Antibody variants against the repressor YtrA

The target is YtrA, a helix-turn-helix transcriptional repressor from Vibrionaceae. The site considered here is made of helices and neighbouring loops in the second half of its chain. The binder is an antibody Fv, a pair of heavy-chain and light-chain variable domains.

Target sequence: MKIVIDPQDPSPKFKQLMTQIQRKIVAGTLIPGEKLTSVRKLAVELNINPMTISRCYQSMEEDGWLERKRGVGMIVARQGLQGRMENRFEFIEPRLKALIDDAREVGYSKSEVMALVMQYWED

Starting antibody: VH: QVQLVQSGAEVKKPGASVKVSCKASGYNFLASIINWMRQAPGQGLEWMGWILVADEETKYADKFQGRVTFTLDTSISTAYMELSRLRSDDTAVYYCARHTLKSPQLDYWGQGTLVTVSS VL: DVVMTQSPLSLPVTLGQPASISCRSSQSVLAARGNNDLHWYLQKPGQSPQLLIYKASNRASGVPDRFSGSGSGTDFTLKISRVEAEDVGVYYCMQNFDVPTTFGQGTKLEIK

Folding the sequences together gives this model.
């Protein structure tokens, strides 16, 4: 599992970790039933406090992203079609709202934002 | 106020096709997924499939695969369900209902369209 | 396919008494975000189905608070704390966790 913690990012380390795991699940590079790197091993790989990773995994389990499998450890939770659609929406929605808020603040019109979306989608 | 209004009742012969319309109003039609269900007389609800309005992606229940087609006319906010090679056991009330990417529940339903298939 | 099994299929109830309807899915409908993609509908006589409860426990807009939903994973319950005459109809549970979307058989609630 390839994770990069950026010390220059103002987000807390556990949030950076959570977001990257969520992105991998949404993108399909971590698939349902796949085992995550253990807390201990990932802490060594990232040189961060194991409690940060443990808290992240537990929070994601409580929110249904991960599940604990007896004798295996933490795995990617099983999802149906609707669950995958909901996860993609939840991942994108706050980023989309932030983009729209920033665009309005600096004076972009709806039409200008739509034109930029069309342009960059093709890149 | 969100509303789904369906076309009127139809009487068809076996082997014919029927096309039921579902006109949406009061919300952004492109943000929705239109589901089609049917209910035979005295029976429960049966899901036929859905169409994602934004890109016209469809899912059909296996039972109807090859006989049903979902289409759209986004200029008039209308979804269509066409069922071909009708049989007497296709006699039912047909419903459209919506859900969205944000909300998985079928929160608004059309009034239903009775399709009677008789010789 | 996810099979939805309702019990009972017929539910005669005295006005003012509680009612309870069970719905069991053949596999979990718990989505990764902790949401159960399990919804309850009431079809009153001669009407379209109407949403009562969504995501197992959330009342839809305009639904009286005597209706409540509970459960997670595979076992779900709809409760009516005090049945009123307007509650007559057929109750359906529905899952759309995965394709195909499936309904329970329906529970016909009647006043005895």
């Amino acid at each position: 599992m390839k994770i990069v913690i950026d010390p220059q990012d103002p987000s807390p380390k556990f949030k950076q970790l959570m977001t990257q795991i969520q992105r991998k699940i949404v993108a399909g590079t971590l698939i349902p039933g796949e085992k995550l790197t253990s807390v201990r091993k990932l802490a060594v790989e990232l040189n961060i406090n194991p409690m940060t990773i443990s808290r992240c995994y537990q929070s994601m389990e409580e929110d249904g992203w991960l599940e604990r499998k007896r004798g295996v450890g933490m795995i990617v939770a099983r999802q149906g079609l609707q669950g995958r659609m909901e996860n993609r929406f939840e991942f994108i929605e706050p980023r989309l709202k932030a983009l729209i808020d920033d665009a309005r603040e600096v004076g972009y019109s709806k039409s200008e934002v739509m034109a930029l979306v069309m342009q960059y989608w093709e890149d | 106020q969100v509303q789904l209004v369906q076309s009127g009742a139809e009487v068809k012969k076996p082997g014919a096709s029927v096309k039921v319309s579902c006109k949406a109003s009061g919300y952004n039609f492109l943000a929705s997924i239109i589901n089609w269900m049917r209910q035979a007389p005295g029976q429960g609800l049966e899901w036929m499939g859905w169409i994602l309005v934004a890109d016209e992606e469809t899912k059909y229940a296996d039972k109807f695969q090859g006989r049903v087609t979902f289409t759209l006319d986004t200029s008039i906010s209308t979804a269509y369900m066409e069922l071909s090679r009708l049989r007497s056991d296709d006699t039912a009330v047909y419903y459209c209902a919506r859900h969205t990417l944000k909300s998985p529940q079928l929160d608004y339903w059309g009034q239903g369209t009775l399709v009677t298939v008789s010789s | 396919d996810v099979v939805m099994t309702q019990s009972p299929l017929s539910l005669p109830v005295t006005l003012g008494q509680p009612a309870s309807i069970s719905c069991r899915s053949s596999q979990s409908v718990l989505a990764a975000r902790g949401n159960n993609d399990l919804h309850w509908y009431l079809q009153k006589p001669g009407q379209s189905p109407q949403l009562l409860i969504y995501k197992a426990s959330n009342r839809a807009s305009g639904v009286p608070d005597r209706f409540s939903g509970s459960g997670s994973g595979t076992d779900f319950t709809l409760k009516i704390s005090r049945v009123e005459a307007e509650d007559v109809g057929v109750y359906y549970c529905m899952q759309n966790f995965d394709v195909p979307t499936t309904f329970g058989q329906g529970t016909k609630l009647e006043i005895k």

Every structure and outcome described here is a computational prediction, and none comes from an assay. Residues are numbered sequentially along each chain, not by an antibody numbering scheme. Each variant is compared with the parent sequence, meaning the best design up to that point. The first parent is the starting antibody, which cannot be placed on the target with confidence.

1. Light-chain Arg33Lys, in the CDR-L1 loop, is predicted to be harmful. The mutation keeps the positive charge but trades a broad guanidinium group for a compact amine. Neither antibody has a reliable position on the target, so no contacts can explain the difference. The starting antibody remains the parent sequence.

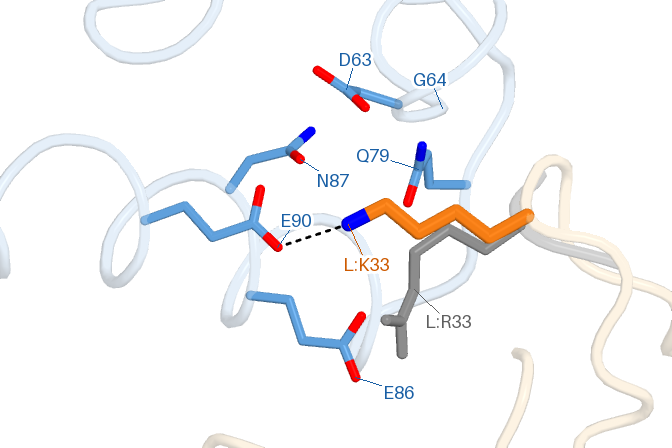
Light-chain Arg33Lys, with the old binder laid onto the new pose, shows the old side chain in gray, the new one in orange and target Asp63, Gly64, Gln79, Glu86, Asn87 and Glu90 in blue. Each close-up shows one of several predicted models, with close polar atoms joined by dashes; the discussion ignores those that don't recur across predictions.

2. Light-chain Asn35Lys, also in CDR-L1, comes out ahead in the prediction. The antibody now takes a defined position, although the lysine itself forms no consistent contact with the target. An added positive charge may suit a site that includes the acidic target residues Glu86 and Glu90, but the contacts do not establish this. Lys35 is carried forward.

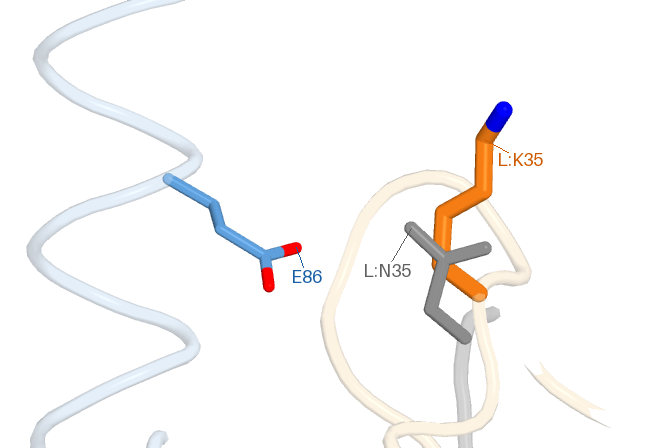
Light-chain Asn35Lys is shown with target Glu86.

3. Heavy-chain Lys102Leu, in CDR-H3, is predicted to be very harmful. In the parent, the lysine lies against target Phe89 and forms a salt bridge with target Glu93, despite the like charge of target Lys97 nearby. With leucine, the complex can no longer be modelled confidently. Leucine could supply a nonpolar surface for the ring but cannot pair with a carboxylate, so the lost charge is a likely cause. Lys102 stays.

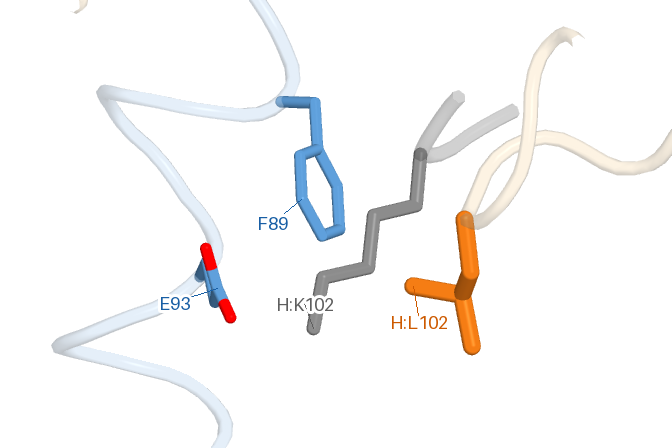
Heavy-chain Lys102Leu is shown with target Phe89 and Glu93.

4. Heavy-chain Thr100His, in the same loop, falls far behind in the prediction. The threonine has no lasting contact with the target, yet replacing it leaves the antibody's placement uncertain. Direct contacts do not explain this. Perhaps the small, branched side chain supports a CDR-H3 shape that a bulkier ring disturbs. The parent sequence is unchanged.

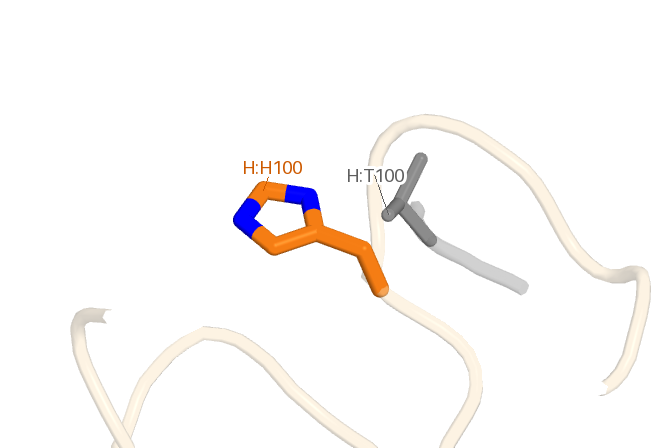
Heavy-chain Thr100His is shown with no target residue near enough to be drawn.

5. Heavy-chain Lys59Glu, in CDR-H2, is predicted to be harmful. The lysine rests against target Leu81, whereas the glutamate variant has no dependable binding geometry. Glutamate offers a shorter hydrocarbon stretch and brings negative charge toward an acidic site, and either change could be responsible. The mutation is dropped.

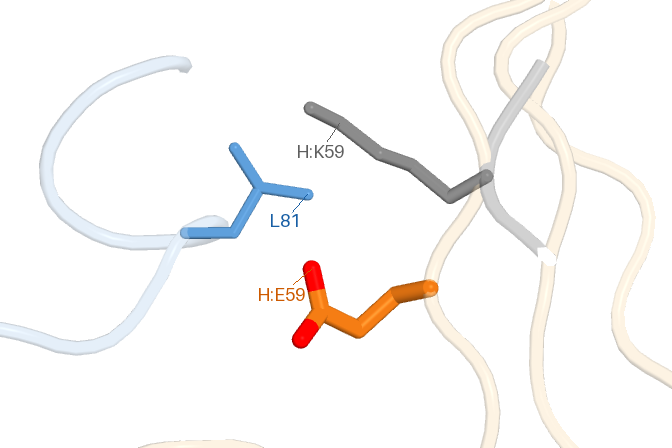
Heavy-chain Lys59Glu is shown with target Leu81.

6. Light-chain Asp37Phe, in CDR-L1, is predicted to be helpful. The aspartate sits near target Glu86, putting like charges together, while the phenylalanine lies across target Gln82, Gly83 and Glu86. The benefit plausibly comes from removing repulsion and adding a broad packing surface. The rest of the loop engages too: light-chain Ala31 meets target Gln79, light-chain Arg33 hydrogen-bonds to target Asn87, and light-chain Lys35 forms a salt bridge with target Glu86. Heavy-chain Lys59 and Pro104 lose their packing against target Leu81 and Gln82, respectively. Phe37 joins Lys35 in the parent sequence.

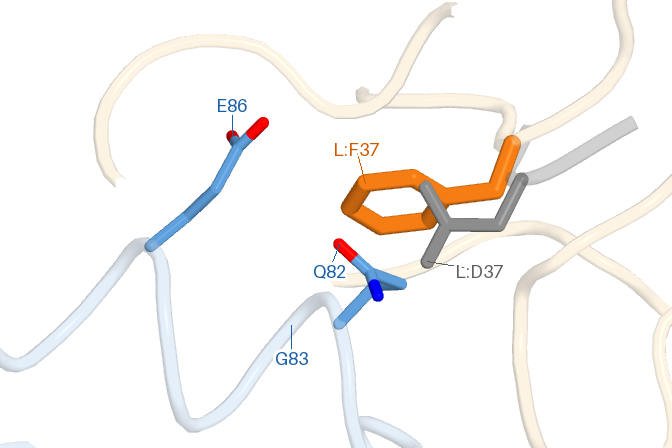
Light-chain Asp37Phe is shown with target Gln82, Gly83 and Glu86.

7. Heavy-chain Pro104His, in CDR-H3, comes out about level with the parent in the prediction. Proline only grazes target Gln82 and Glu86. Histidine presses against both and against target Met85, hydrogen-bonds to Gln82, and makes a backbone hydrogen bond to Glu86. However, heavy-chain His99 loses its hydrogen bond to target Gln82, and light-chain Asp98 loses contact with target Gly80. The gains and losses may cancel, and the parent keeps its proline.

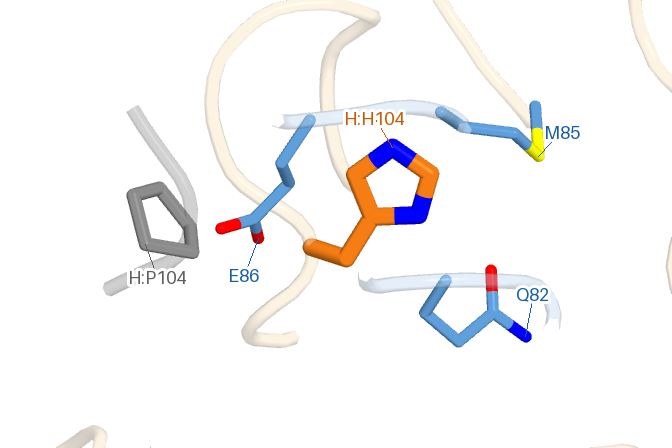
Heavy-chain Pro104His is shown with target Gln82, Met85 and Glu86.

8. Light-chain Arg33Asn comes out behind in the prediction. In this parent, the arginine leans on target Trp65, forms a salt bridge with target Glu90, hydrogen-bonds to target Asn87, and pairs its backbone with that of target Asp63. Asparagine makes only hydrogen bonds, to target Glu86 and Asn87. Elsewhere, heavy-chain Pro104 and light-chain Ser28 and Ala32 gain contacts, while light-chain Ala31 and Asp98 lose some. The short, neutral amide seems a poor substitute for arginine's reach and charge, and Arg33 is retained.

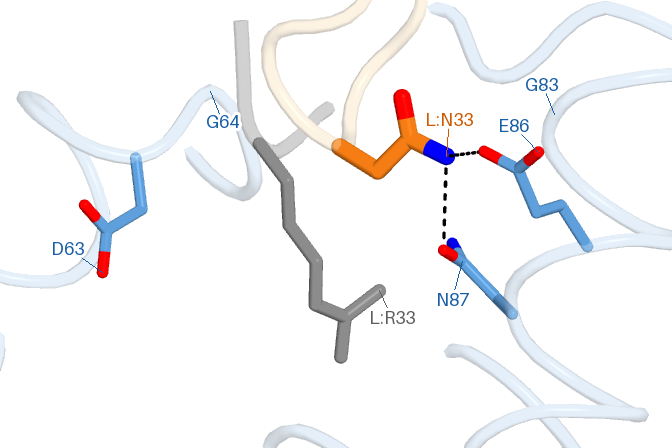
Light-chain Arg33Asn is shown, with the old binder laid onto the new pose, among target Asp63, Gly64, Gly83, Glu86 and Asn87.

9. Light-chain Gly34Arg, in CDR-L1, is predicted to be helpful. Glycine shares a backbone-to-backbone hydrogen bond with target Asp63, a residue that the arginine merely brushes. Heavy-chain Pro104 regains its packing against target Gln82, but heavy-chain Leu101 parts from target Phe89 and light-chain Arg33 loses its hydrogen bond to target Asn87. These contacts do not readily account for the gain. Longer-range attraction to the acidic surface, or a less flexible loop, might contribute. Arg34 enters the parent sequence.

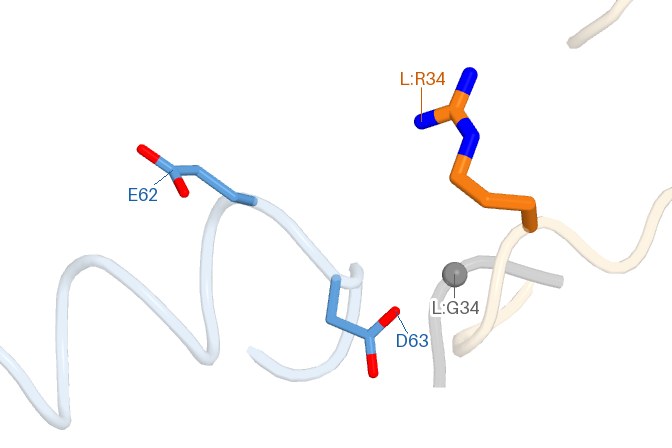
Light-chain Gly34Arg is shown with target Glu62 and Asp63.

10. Light-chain Ala32Trp, in CDR-L1, puts the variant behind in the prediction. Alanine sits against target Trp65 and makes a backbone hydrogen bond to target Gln79. Tryptophan covers more surface, reaching target Ile25, Trp65, Gln79 and Asn87, but that hydrogen bond disappears, as does the backbone pairing of light-chain Arg33 with target Asp63. The large ring probably displaces the loop from a close fit. Ala32 stays.

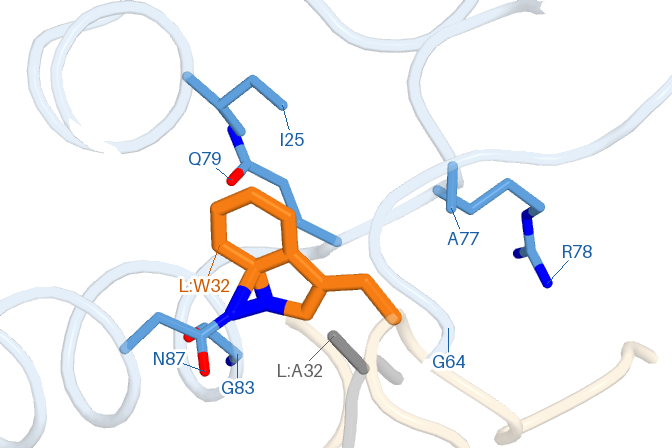
Light-chain Ala32Trp is shown with target residues including Ile25, Arg78, Gln79 and Asn87.

11. Heavy-chain Pro104Ser comes out ahead in the prediction. Serine preserves proline's packing against target Gln82 and adds hydrogen bonds to target Glu86 from both backbone and side chain. Unlike proline, it has a backbone NH and a hydroxyl to offer a carboxylate. Histidine also made the backbone bond in variant 7 without a net gain, so serine's advantage may lie in its hydroxyl and in being small enough to leave neighbouring contacts intact. Ser104 is carried forward.

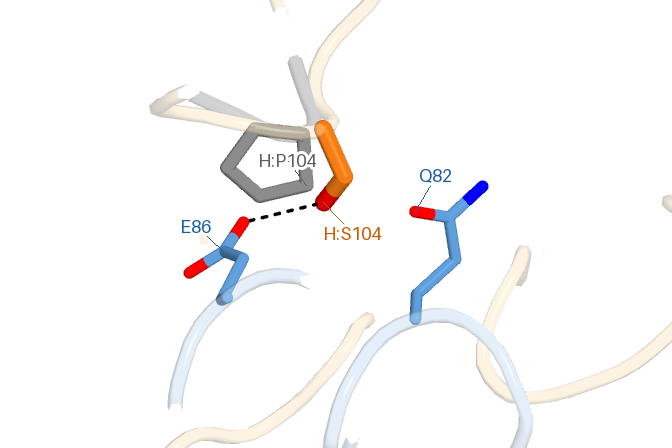
Heavy-chain Pro104Ser is shown with target Gln82 and Glu86.

12. Light-chain Arg33Lys, now made in the current parent sequence, is predicted to be harmless but brings no gain. Lysine reproduces arginine's backbone pairing with target Asp63, its contact with target Trp65 and its salt bridge with target Glu90. Either long, positive side chain appears adequate here. The same mutation was predicted to be harmful in variant 1, where the placement was uncertain, which suggests that its effect depends on the surrounding sequence. The parent keeps Arg33.

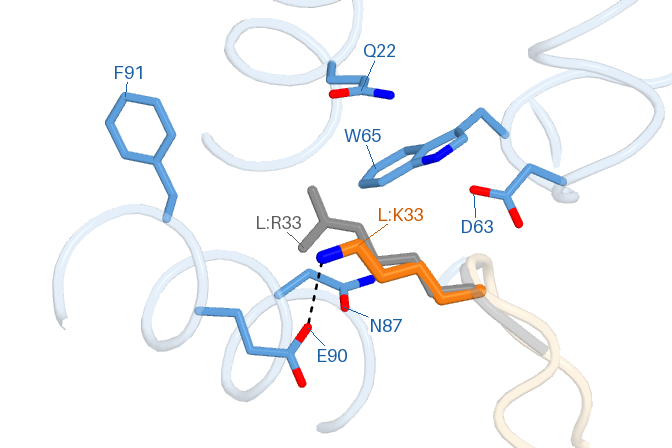
Light-chain Arg33Lys is shown with target Gln22, Asp63, Trp65, Asn87, Glu90 and Phe91.

13. Light-chain Ser28Thr, in CDR-L1, leaves the prediction essentially unchanged. Serine makes a backbone hydrogen bond to target Arg78, while threonine has no persistent contact with the target. That bond therefore seems to contribute little by itself. The mutation is not adopted.

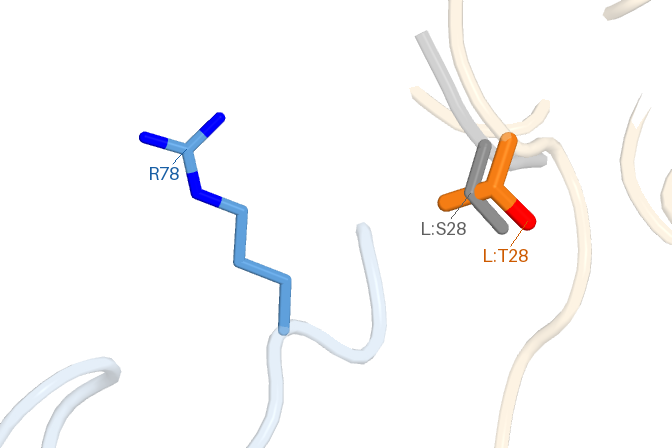
Light-chain Ser28Thr is shown with target Arg78.

14. Light-chain Arg33Asn, made in this later parent, is predicted to be harmful. Asparagine still touches target Trp65 and hydrogen-bonds to target Asn87 and Glu90. It lacks arginine's salt bridge with Glu90 and its backbone pairing with target Asp63. Variant 8 lost these same interactions, which supports the inference that they matter and that hydrogen bonds from a neutral amide do not replace them. Arg33 remains.

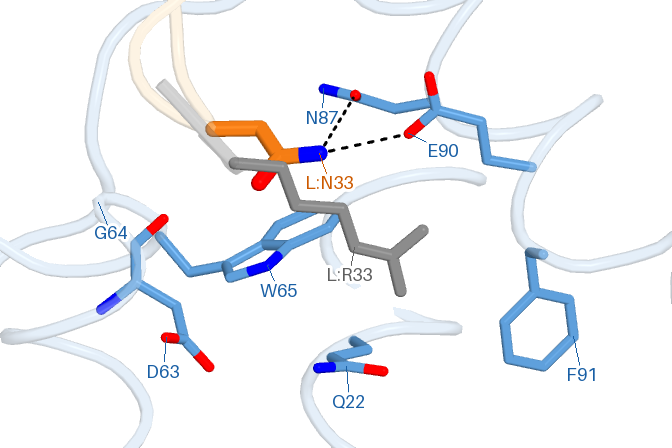
Light-chain Arg33Asn is shown with target residues including Asp63, Trp65, Asn87 and Glu90.

15. With light-chain Phe37His, the variant comes out behind in the prediction. Histidine keeps phenylalanine's contacts with target Gln82 and Glu86 but no longer covers target Gly83, and light-chain Lys35 loses its hydrogen bond to target Asn87. New contacts from light-chain Arg33 to target Asn87 and Glu90, and from the backbone of light-chain Arg34 to that of target Asp63, do not compensate. A glycine leaves the helix backbone exposed, and the larger, nonpolar ring probably fits that flat patch better. Phe37 is retained.

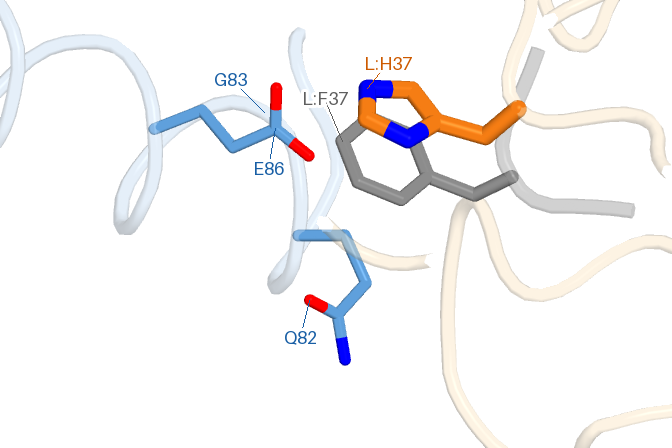
Light-chain Phe37His is shown with target Gln82, Gly83 and Glu86.

16. Heavy-chain Lys102Asp is predicted to be harmful. Aspartate stays against target Phe89 but cannot form lysine's salt bridge with target Glu93. Distant contacts shift as well. Light-chain Ala32 trades its contact with target Trp65 and its hydrogen bond to target Gln79 for backbone pairing with target Arg78 and packing against Gln79. Light-chain Arg33 loses its backbone bond to target Asp63, while heavy-chain Ile33 meets target Met85. Taken with the leucine of variant 3, this suggests that position 102 needs its positive charge, and Lys102 stays.

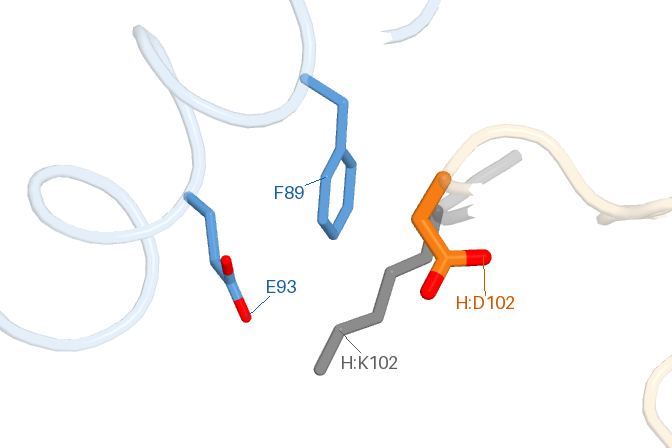
Heavy-chain Lys102Asp is shown with target Phe89 and Glu93.

17. Light-chain Ala31Tyr, in CDR-L1, comes out far behind in the prediction. Alanine touches only target Gln79, whereas tyrosine hydrogen-bonds to it and spreads over target Gln79, Gly83 and Asn87. Light-chain Arg34 also gains a salt bridge with target Glu90, and heavy-chain Ile33 reaches target Met85. However, light-chain Ala32 loses its contact with target Trp65 and its backbone bond to Gln79, and light-chain Arg33 loses its backbone bond to target Asp63. As in variant 10, added bulk seems to push the loop out of position. The mutation is dropped.

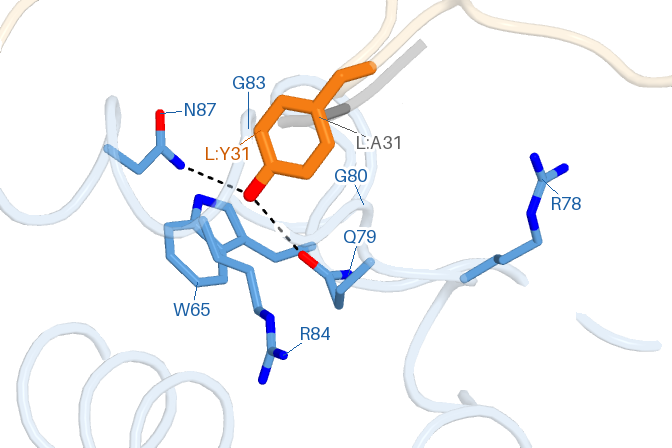
Light-chain Ala31Tyr is shown with target residues including Trp65, Gln79, Gly83 and Asn87.

The best design overall is variant 11, which combines light-chain Gly34Arg/Asn35Lys/Asp37Phe with heavy-chain Pro104Ser. It comes out far ahead of the starting antibody in the prediction, and its interface is modelled with confidence.

Final antibody: VH: QVQLVQSGAEVKKPGASVKVSCKASGYNFLASIINWMRQAPGQGLEWMGWILVADEETKYADKFQGRVTFTLDTSISTAYMELSRLRSDDTAVYYCARHTLKSSQLDYWGQGTLVTVSS VL: DVVMTQSPLSLPVTLGQPASISCRSSQSVLAARRKNFLHWYLQKPGQSPQLLIYKASNRASGVPDRFSGSGSGTDFTLKISRVEAEDVGVYYCMQNFDVPTTFGQGTKLEIK

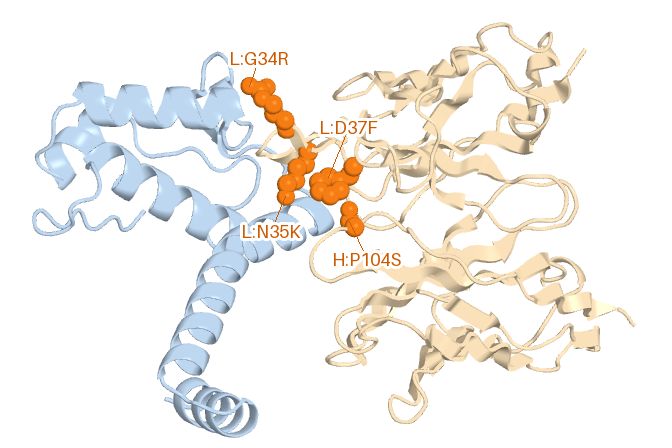
The whole final complex is shown with the target in pale blue, the binder in pale orange and the side chains that differ from the start as orange spheres.

Against this target, the predictions favor positive side chains and hydrogen-bond donors facing the helical glutamates. Light-chain Lys35 pairs with target Glu86 and Glu90, light-chain Lys55 with target Glu86, and heavy-chain Lys102 with target Glu93. Light-chain position 33 does best with a long, positive residue that spans target Trp65 and Glu90, and lysine serves as well as arginine in the final sequence. A small donor, serine, is favored at heavy-chain position 104 beside target Glu86. Arginine is also favored over glycine at light-chain position 34, for less clear reasons.

Nonpolar contacts complete the modelled interface. Light-chain position 37 prefers phenylalanine to aspartate or histidine over target Gly83. Light-chain Phe97 lies along target Arg78 to Gly80 and pairs its backbone with target Leu81 and Gln82, while heavy-chain Trp50 and Leu101 meet target Leu81 and Phe89, respectively, although no variant tests these positions.

The predictions argue against acidic residues at light-chain position 37 and heavy-chain positions 59 and 102, and against removing the charge from light-chain position 33 or heavy-chain position 102. They favor keeping threonine at heavy-chain position 100 and small residues at light-chain positions 31 and 32, where large aromatic rings touch more of the target but cost CDR-L1 backbone hydrogen bonds.